Redesigning a minibinder against an Rrf2 family transcriptional regulator

The target is an Rrf2 family transcriptional regulator from a Phycisphaerales bacterium.

Target sequence: MLSQTTEYALRAMACLAQSPDALTPTPELAKKTDVPPNYLAKVLQQLSAADLITGRRGVGGGYRLSRTPAEIRFADVINAVSPIRRFDTPPSAEGVDSQSLGALYTRLDDAAKSVVDVCSKATLADVVSTVRGSAPMGNHQATTNNGRPDGWGSAANIGA

Starting binder: PPPRFRELSPRERLEVLVEKLNALPAEALFVIFQLLYDGPRAARRQIRRMARSGSPVGRAAAEFLAEFPEDEQEEVLREVDRLARR

The predicted pose of the binder on its target:
């Protein structure tokens, strides 16, 4: 994991992706994700500011995804809370160590590009679809008979 | 013995940091900068967690920090974070 904030954000988003049409109250989300409540509040604010989640106040309130899980890439979540920096513009050559800084920036940018590439290919639907009984067409509905997942795959018996 | 990081001028700090950071694998460099979004204390804690879990990237980052006394490591990370802002 890149950072603790990123880890917690991905946990929160994966949890919301399990029930994309329902609002999940913040206390329930903290419990399901095992994220400290203070930290979760910070993470949810950042995710909301990036338009990845939508909140509703009051009794029956909570959060849900703003888009479908298939429309939310891992890179979108990471950039909302701990943006992957590009280092493609080295500092000015006026400093004494500008060559060493330039070499450092090149190495950092190569690593950043690799991470961006991987995270841009994976979506939240991939996490949901890797739950037991991954959603290749049609097989999920036949085996959902209680609300408790043995692994993944109950989809919160989505009912959704 | 070499001077402590706190005793170095700003230019000397930059020279030491760039030299030591360039000795790291690129993945460890990237991880250090990404963890700093949570601040230097949290970044230090996460580096130690990664190293204990057996991550080669976490070990490399932890070895970088270990070149400095423990009571300077948060300040070192604060200066590393400043490199990203230049």
């Amino acid at each position: 994991m890149l950072s603790q904030t990123t880890e917690y954000a991905l946990r929160a988003m994966a949890c919301l992706a399990q029930s994309p049409d329902a609002l999940t109250p913040t206390p329930e989300l903290a419990k399901k994700t095992d994220v400290p409540p203070n930290y979760l509040a910070k993470v949810l604010q950042q995710l909301s500011a990036a338009d990845l989640i939508t909140g509703r106040r009051g009794v029956g309130g909570g959060y849900r995804l703003s888009r479908t899980p298939a429309e939310i890439r891992f890179a979108d979540v990471i950039n909302a809370v701990s943006p992957i920096r590009r280092f493609d513009t080295p500092p000015s050559a006026e400093g004494v160590d500008s060559q060493s800084l330039g070499a450092l920036y090149t190495r950092l940018d190569d690593a950043a590009k690799s991470v961006v590439d991987v995270c841009s290919k994976a979506t939240l639907a991939d996490v949901v679809s890797t739950v037991r009984g991954s959603a290749p067409m049609g097989n999920h509905q036949a085996t959902t008979n209680n609300g408790r997942p043995d692994g993944w795959g109950s989809a919160a018996n989505i009912g959704a | 013995p070499p001077p402590r990081f706190r005793e170095l001028s700003p230019r000397e700090r930059l020279e030491v940091l760039v030299e030591k950071l360039n000795a790291l694998p690129a993945e460890a460099l990237f991880v250090i900068f990404q963890l700093l979004y949570d601040g230097p204390r949290a970044a230090r804690r996460q580096i130690r967690r990664m190293a204990r879990s057996g991550s080669p990237v976490g070990r490399a980052a932890a070895e970088f920090l270990a070149e400095f006394p423990e009571d300077e490591q948060e300040e070192v990370l604060r200066e590393v974070d400043r490199l990203a802002r230049r």

All structures and binding outcomes here are predicted by computer, and none is an experimental measurement.

1. With V18N and A84W, the first design is expected to be a weaker binder than the starting sequence, which remains the parent. V18 lies against the target's S100 and L101, and A84 against its R85. The variant cannot be placed reliably, so its contacts are unknown. A polar amide beside a leucine could be costly, as could an indole where a methyl group sat.

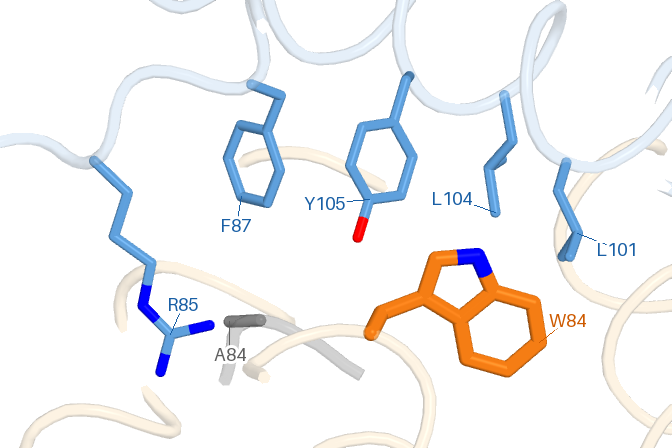
A84W near target R85, F87 and Y105, with the old side chain gray, the new one orange and target residues blue. The close-ups each come from a single predicted structure, whose polar contacts are dashed; only those that persist from model to model count as bonds in the text.

2. L14K leaves the modelled interaction essentially unchanged and is not kept. In helix 1, the leucine only grazes target L101, while the lysine lies against target V96. The position seems peripheral enough for lysine to offer its aliphatic stem while leaving its charge in solvent.

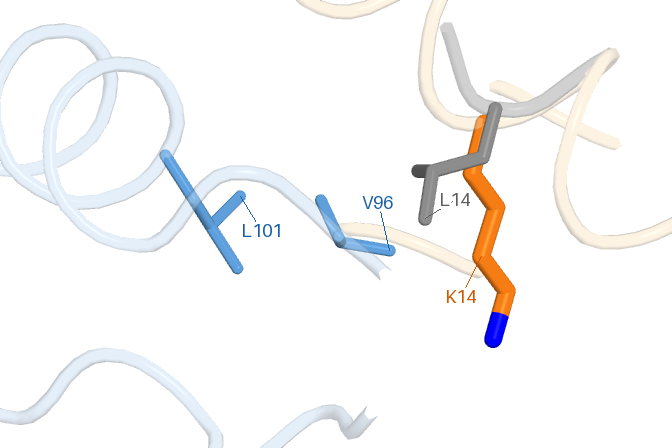
L14K with target V96 and L101.

3. E15R, P25L and L83R together are predicted to destabilize the complex, and the parent sequence stands. E15 has no lasting contact, P25 just brushes target R107, and the backbone of L83 hydrogen-bonds to target Y105. The variant has no dependable binding geometry. Arginine may suit the nonpolar surroundings of target L101 poorly, but losing a loop proline could also matter.

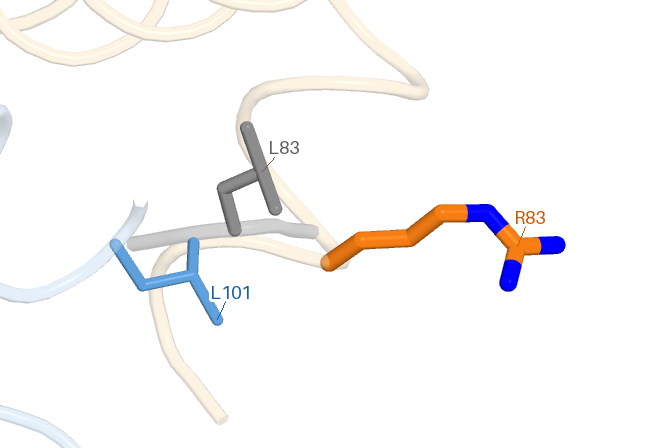
L83R near target L101, with the variant superposed on the parent's pose.

4. L35A and Q46F make the modelled interaction much stronger, and this design becomes the parent sequence. Q46, in helix 3, touches only target Q4, whereas the phenylalanine lies along the target's N-terminus from M1 to Q4. In helix 2, L35 rests on target S3, and the alanine instead makes a backbone-to-backbone hydrogen bond with target L2. The binder's Q34 also gains hydrogen bonds to the target's S82 side chain and P83 backbone, though its Y37 loses one to P83. Plausibly the small residue lets the N-terminus approach while the ring gives it a broad surface, but their shares cannot be separated.

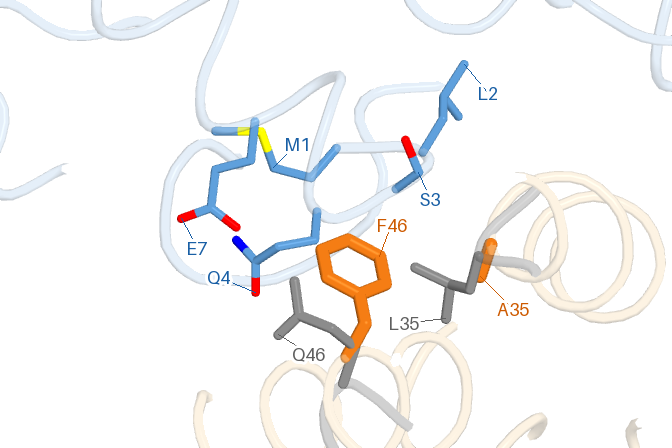
Q46F and L35A with target M1 to Q4 and E7.

5. The combination of D38Y, S53N and D81Y is expected to hurt badly and is dropped. In the parent, D38 hydrogen-bonds to the target's Q4 and T5 backbone and T5 side chain, as suits a carboxylate at the start of a helix. D81 forms a salt bridge with target R85, and S53 has no consistent partner. No trustworthy pose emerges for the variant. I suspect the loss of the aspartates, since tyrosine matches neither their charge nor their size.

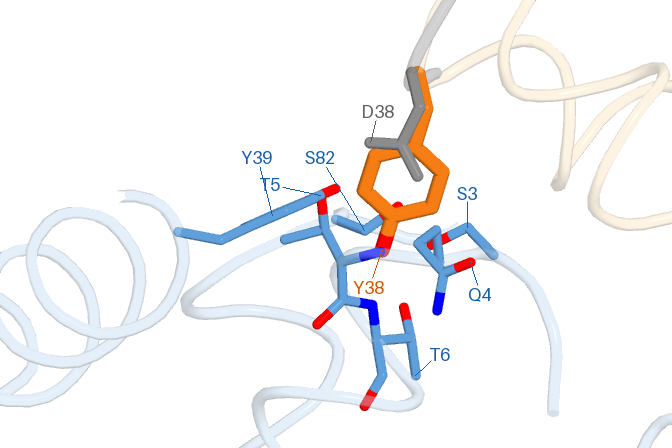
D38Y near target Q4, T5 and Y39, with the variant overlaid on the parent's pose.

6. L21E alone gives what is expected to be a far weaker binder, so the leucine stays. The glutamate still lies against target L104, and its backbone picks up a hydrogen bond to target R107. The binder's neighboring N22, however, loses both its contact with L104 and its own backbone bond to R107. The likely problem is the cost of stripping water from a carboxylate to press it against a leucine.

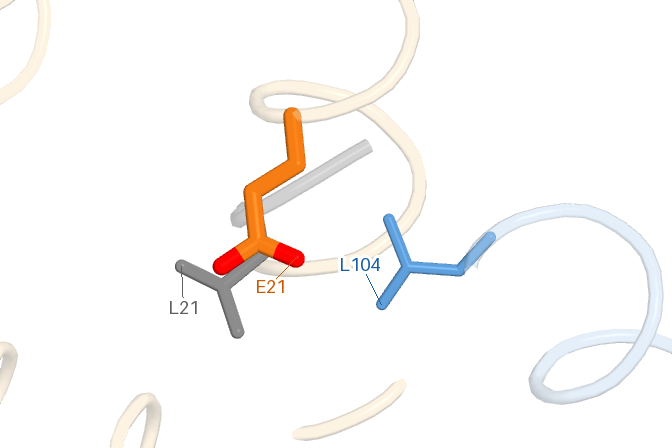
L21E beside target L104.

7. R11K, F30L and V31I are predicted to stabilize the complex, and all three pass into the new parent sequence. Where the arginine had no persistent contact, K11 meets target G95. L30 keeps the phenylalanine's contacts with target L2, A111, A112 and V115, and trades I84 for L108. I31 settles onto target L2, which the valine hardly reached. The binder's Q34 gives up its bond to the target's S82 side chain and moves against I84. This looks like a better fit among nonpolar side chains, although no single swap can take the credit.

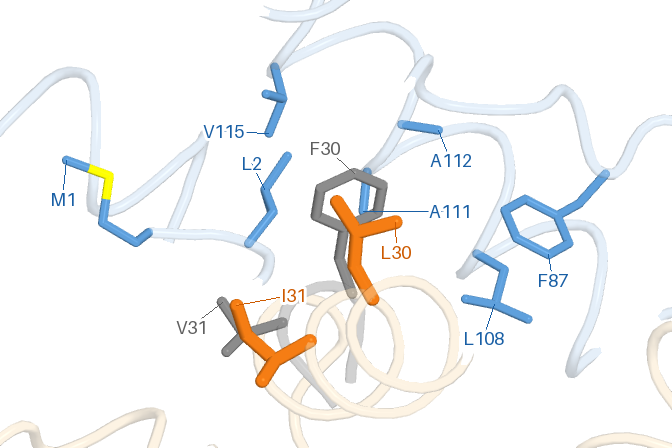
F30L and V31I with target L2, L108, A111, A112 and V115.

8. With E27K and F46R, the modelled interaction gets much weaker, and neither swap is kept. Position 27 goes from no steady contact to a glancing one with target N157 and I158. R46 bonds to the target's L2 backbone and pairs with its E7, but gives up the ring's packing against M1 and L2. The binder's R49 meanwhile loses its own salt bridge to E7. The arginine therefore seems merely to take over an existing charge pair at the expense of nonpolar contact, though K27 may contribute.

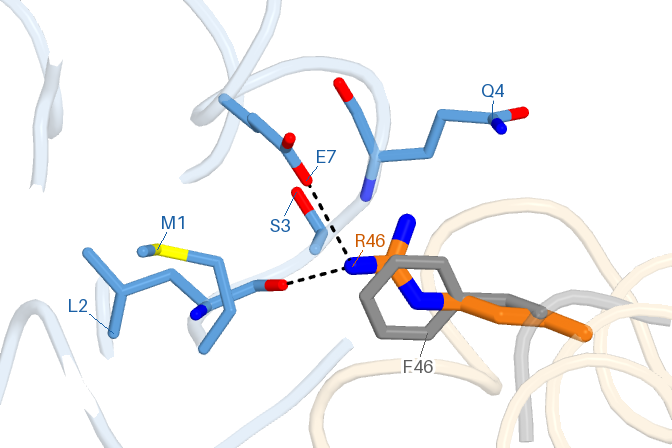
F46R with target M1 to Q4 and E7.

9. Q34R with D81R is expected to hurt, leaving the parent sequence in place. R34 retains the glutamine's contacts with target L2 and I84 and adds hydrogen bonds to T6, S82 and P83. Position 81 has no stable partner here as either residue. The contacts do not explain the loss. Partly burying R34 may cost more than its bonds repay, or R81 may be unfavorable near target R85.

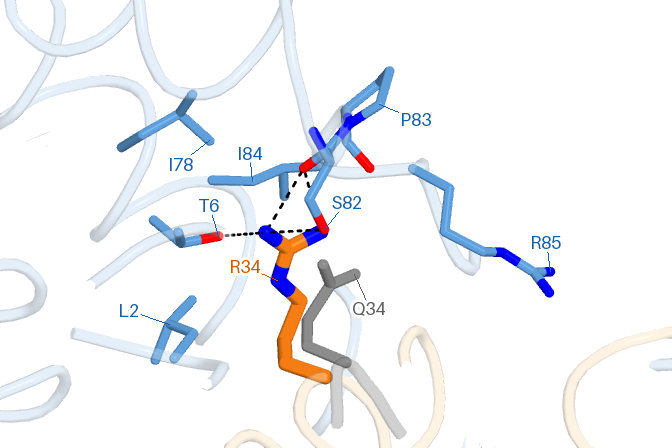
Q34R among target L2, T6, S82, P83 and I84.

10. A design carrying P25A, E27M and F33V is predicted to destabilize the complex severely and is set aside. It finds no well-defined position on the target. In the parent, P25 and E27 contribute little contact, whereas F33 lies against target F87 and L108. A short, branched valine could hardly fill that space, which makes F33V the likeliest cause, though it is not tested alone.

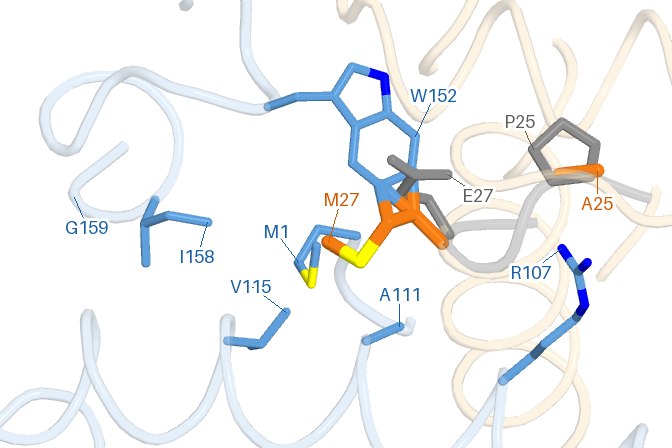
E27M and P25A near target R107, A111, V115 and I158.

11. L29A yields what is expected to be a stronger binder, and it becomes the parent sequence. The leucine rests on target L104, while the alanine only skims target L108. Further along helix 2, the F33 backbone and Q34 gain hydrogen bonds to target R85, and Y37 comes to lie against it. The binder's L30 loses touch with L108, and its A84 loses a bond to R85. Removing bulk apparently lets the helix seat differently, with a net benefit.

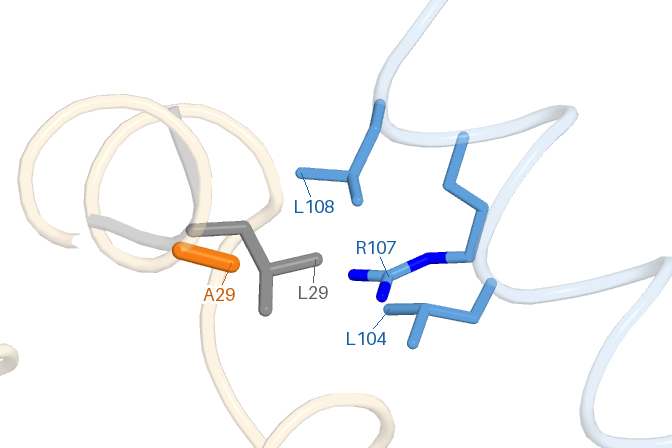
L29A with target L104, R107 and L108.

12. After L14I and A26P, the modelled interaction gets weaker, so both are discarded. I14 loses the leucine's contact with target V96, while P26 lies against target R107 just as the alanine does. Target R85 loses its contacts with the binder's F33, Y37 and D81 and bonds to A84 instead. Proline's rigid backbone or isoleucine's branching might shift the fit, but the cause is unresolved.

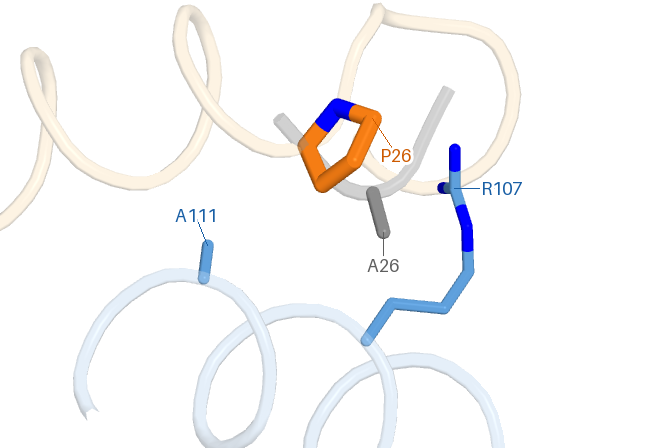
A26P near target R107 and A111.

13. Y37E and R49E make no appreciable difference to predicted binding, and the parent is retained. Y37 covers target S82, P83 and R85 and bonds to the P83 backbone, whereas the glutamate scarcely reaches S82. E49 gives up the arginine's bond to target Q4 and salt bridge to E7, but also escapes repulsion from the target's R11. Either these contacts are worth little or the changes offset each other.

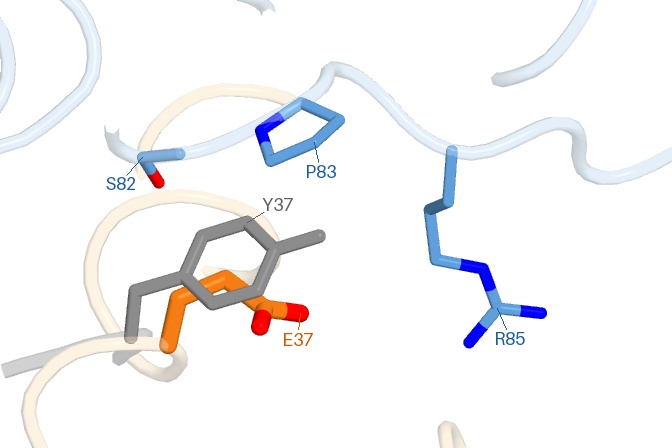
Y37E with target S82, P83 and R85.

14. With K11V, L14I and Y37E, predicted binding again holds steady, and the parent sequence is unchanged. V11 meets target G95 as the lysine does, I14 now reaches target A93 as well as V96, and E37 again loses most of the tyrosine's contacts. Tolerance of L14I here casts suspicion on A26P in design 12, without proving it. The F33 and D81 links to target R85 vanish in both this design and the previous one, so they appear dispensable.

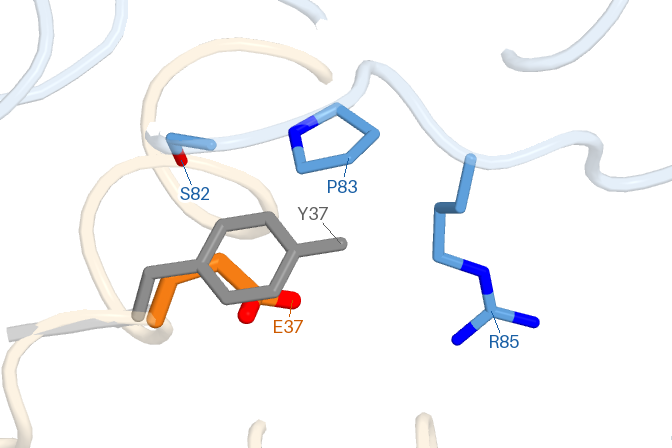
Y37E, in this design, beside target S82, P83 and R85.

15. A35E with L83Y is expected to hurt substantially and is not carried forward. A35 lightly touches target L2 and S3, while the glutamate presses against S3 with no charged partner. Y83 preserves the backbone bond to target Y105. The binder's Q34 loses its bond to the target's R85 backbone, and its Y37 comes off target S82. A larger, charged residue at 35 may displace helix 2, though the tyrosine could also crowd its site.

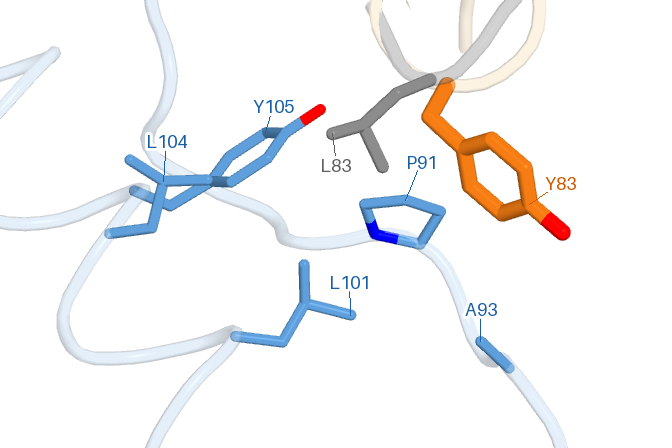
L83Y among target P91, A93, L101, L104 and Y105.

16. E15D, A29L and A35L produce what is expected to be a much weaker binder, and the parent stands. E15, A29 and A35 only lightly touch target G95, L108 and L2/S3 respectively, and the variant cannot be positioned with confidence. Restoring the leucines reverses swaps from designs 4 and 11, consistent with a preference for small residues there. Yet the starting binder accommodates both leucines, so the altered surroundings, or aspartate's poorer helix propensity, may also matter.

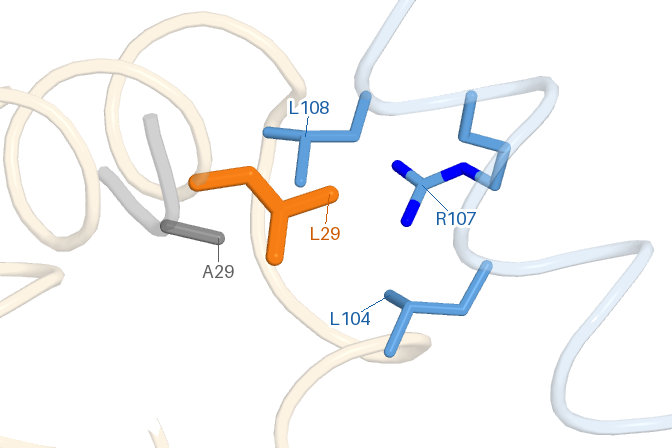
A29L near target L104, R107 and L108.

The best overall is design 11, which carries R11K, L29A, F30L, V31I, L35A and Q46F. Its interface is modelled with confidence, and it is expected to be a much stronger binder than the start.

Final binder: PPPRFRELSPKERLEVLVEKLNALPAEAALIIFQALYDGPRAARRFIRRMARSGSPVGRAAAEFLAEFPEDEQEEVLREVDRLARR

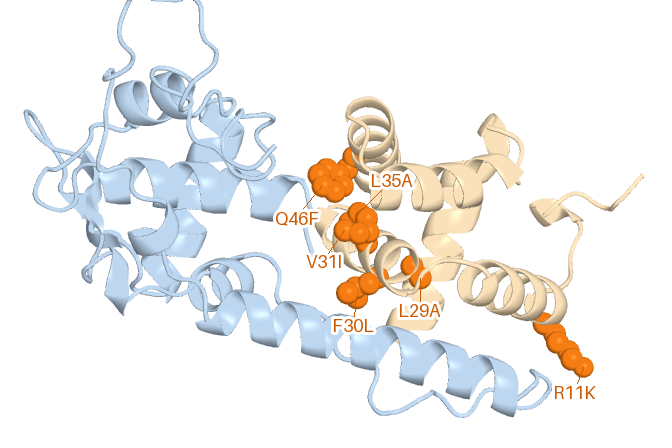
The final complex, with the target pale blue, the binder pale orange and side chains that differ from the start as orange spheres.

The predictions favor a binder that covers the target's hydrophobic helix from L101 to A112 with nonpolar side chains: V18 against L101, L21 against L104, L30 against A111 and A112, and F33 against F87 and L108. At the target's N-terminus, they favor an aromatic ring at binder position 46, isoleucine at 31, and D38 bonding to Q4 and T5. Q34 supplies neutral hydrogen bonds to the target's P83–R85 backbone. Alanine is preferred at 29 and probably at 35, apparently to allow a close approach. The single-swap evidence is for leucine over glutamate at 21 and alanine over leucine at 29, while the other preferences rest on contacts and combined swaps.

Binder positions 11, 14, 37 and 49 look tolerant. The main thing to avoid is charge at 21, and probably at 34, 35 and 46, even when it brings new hydrogen bonds or a salt bridge. Shrinking F33, replacing D38 and enlarging L83 also look risky.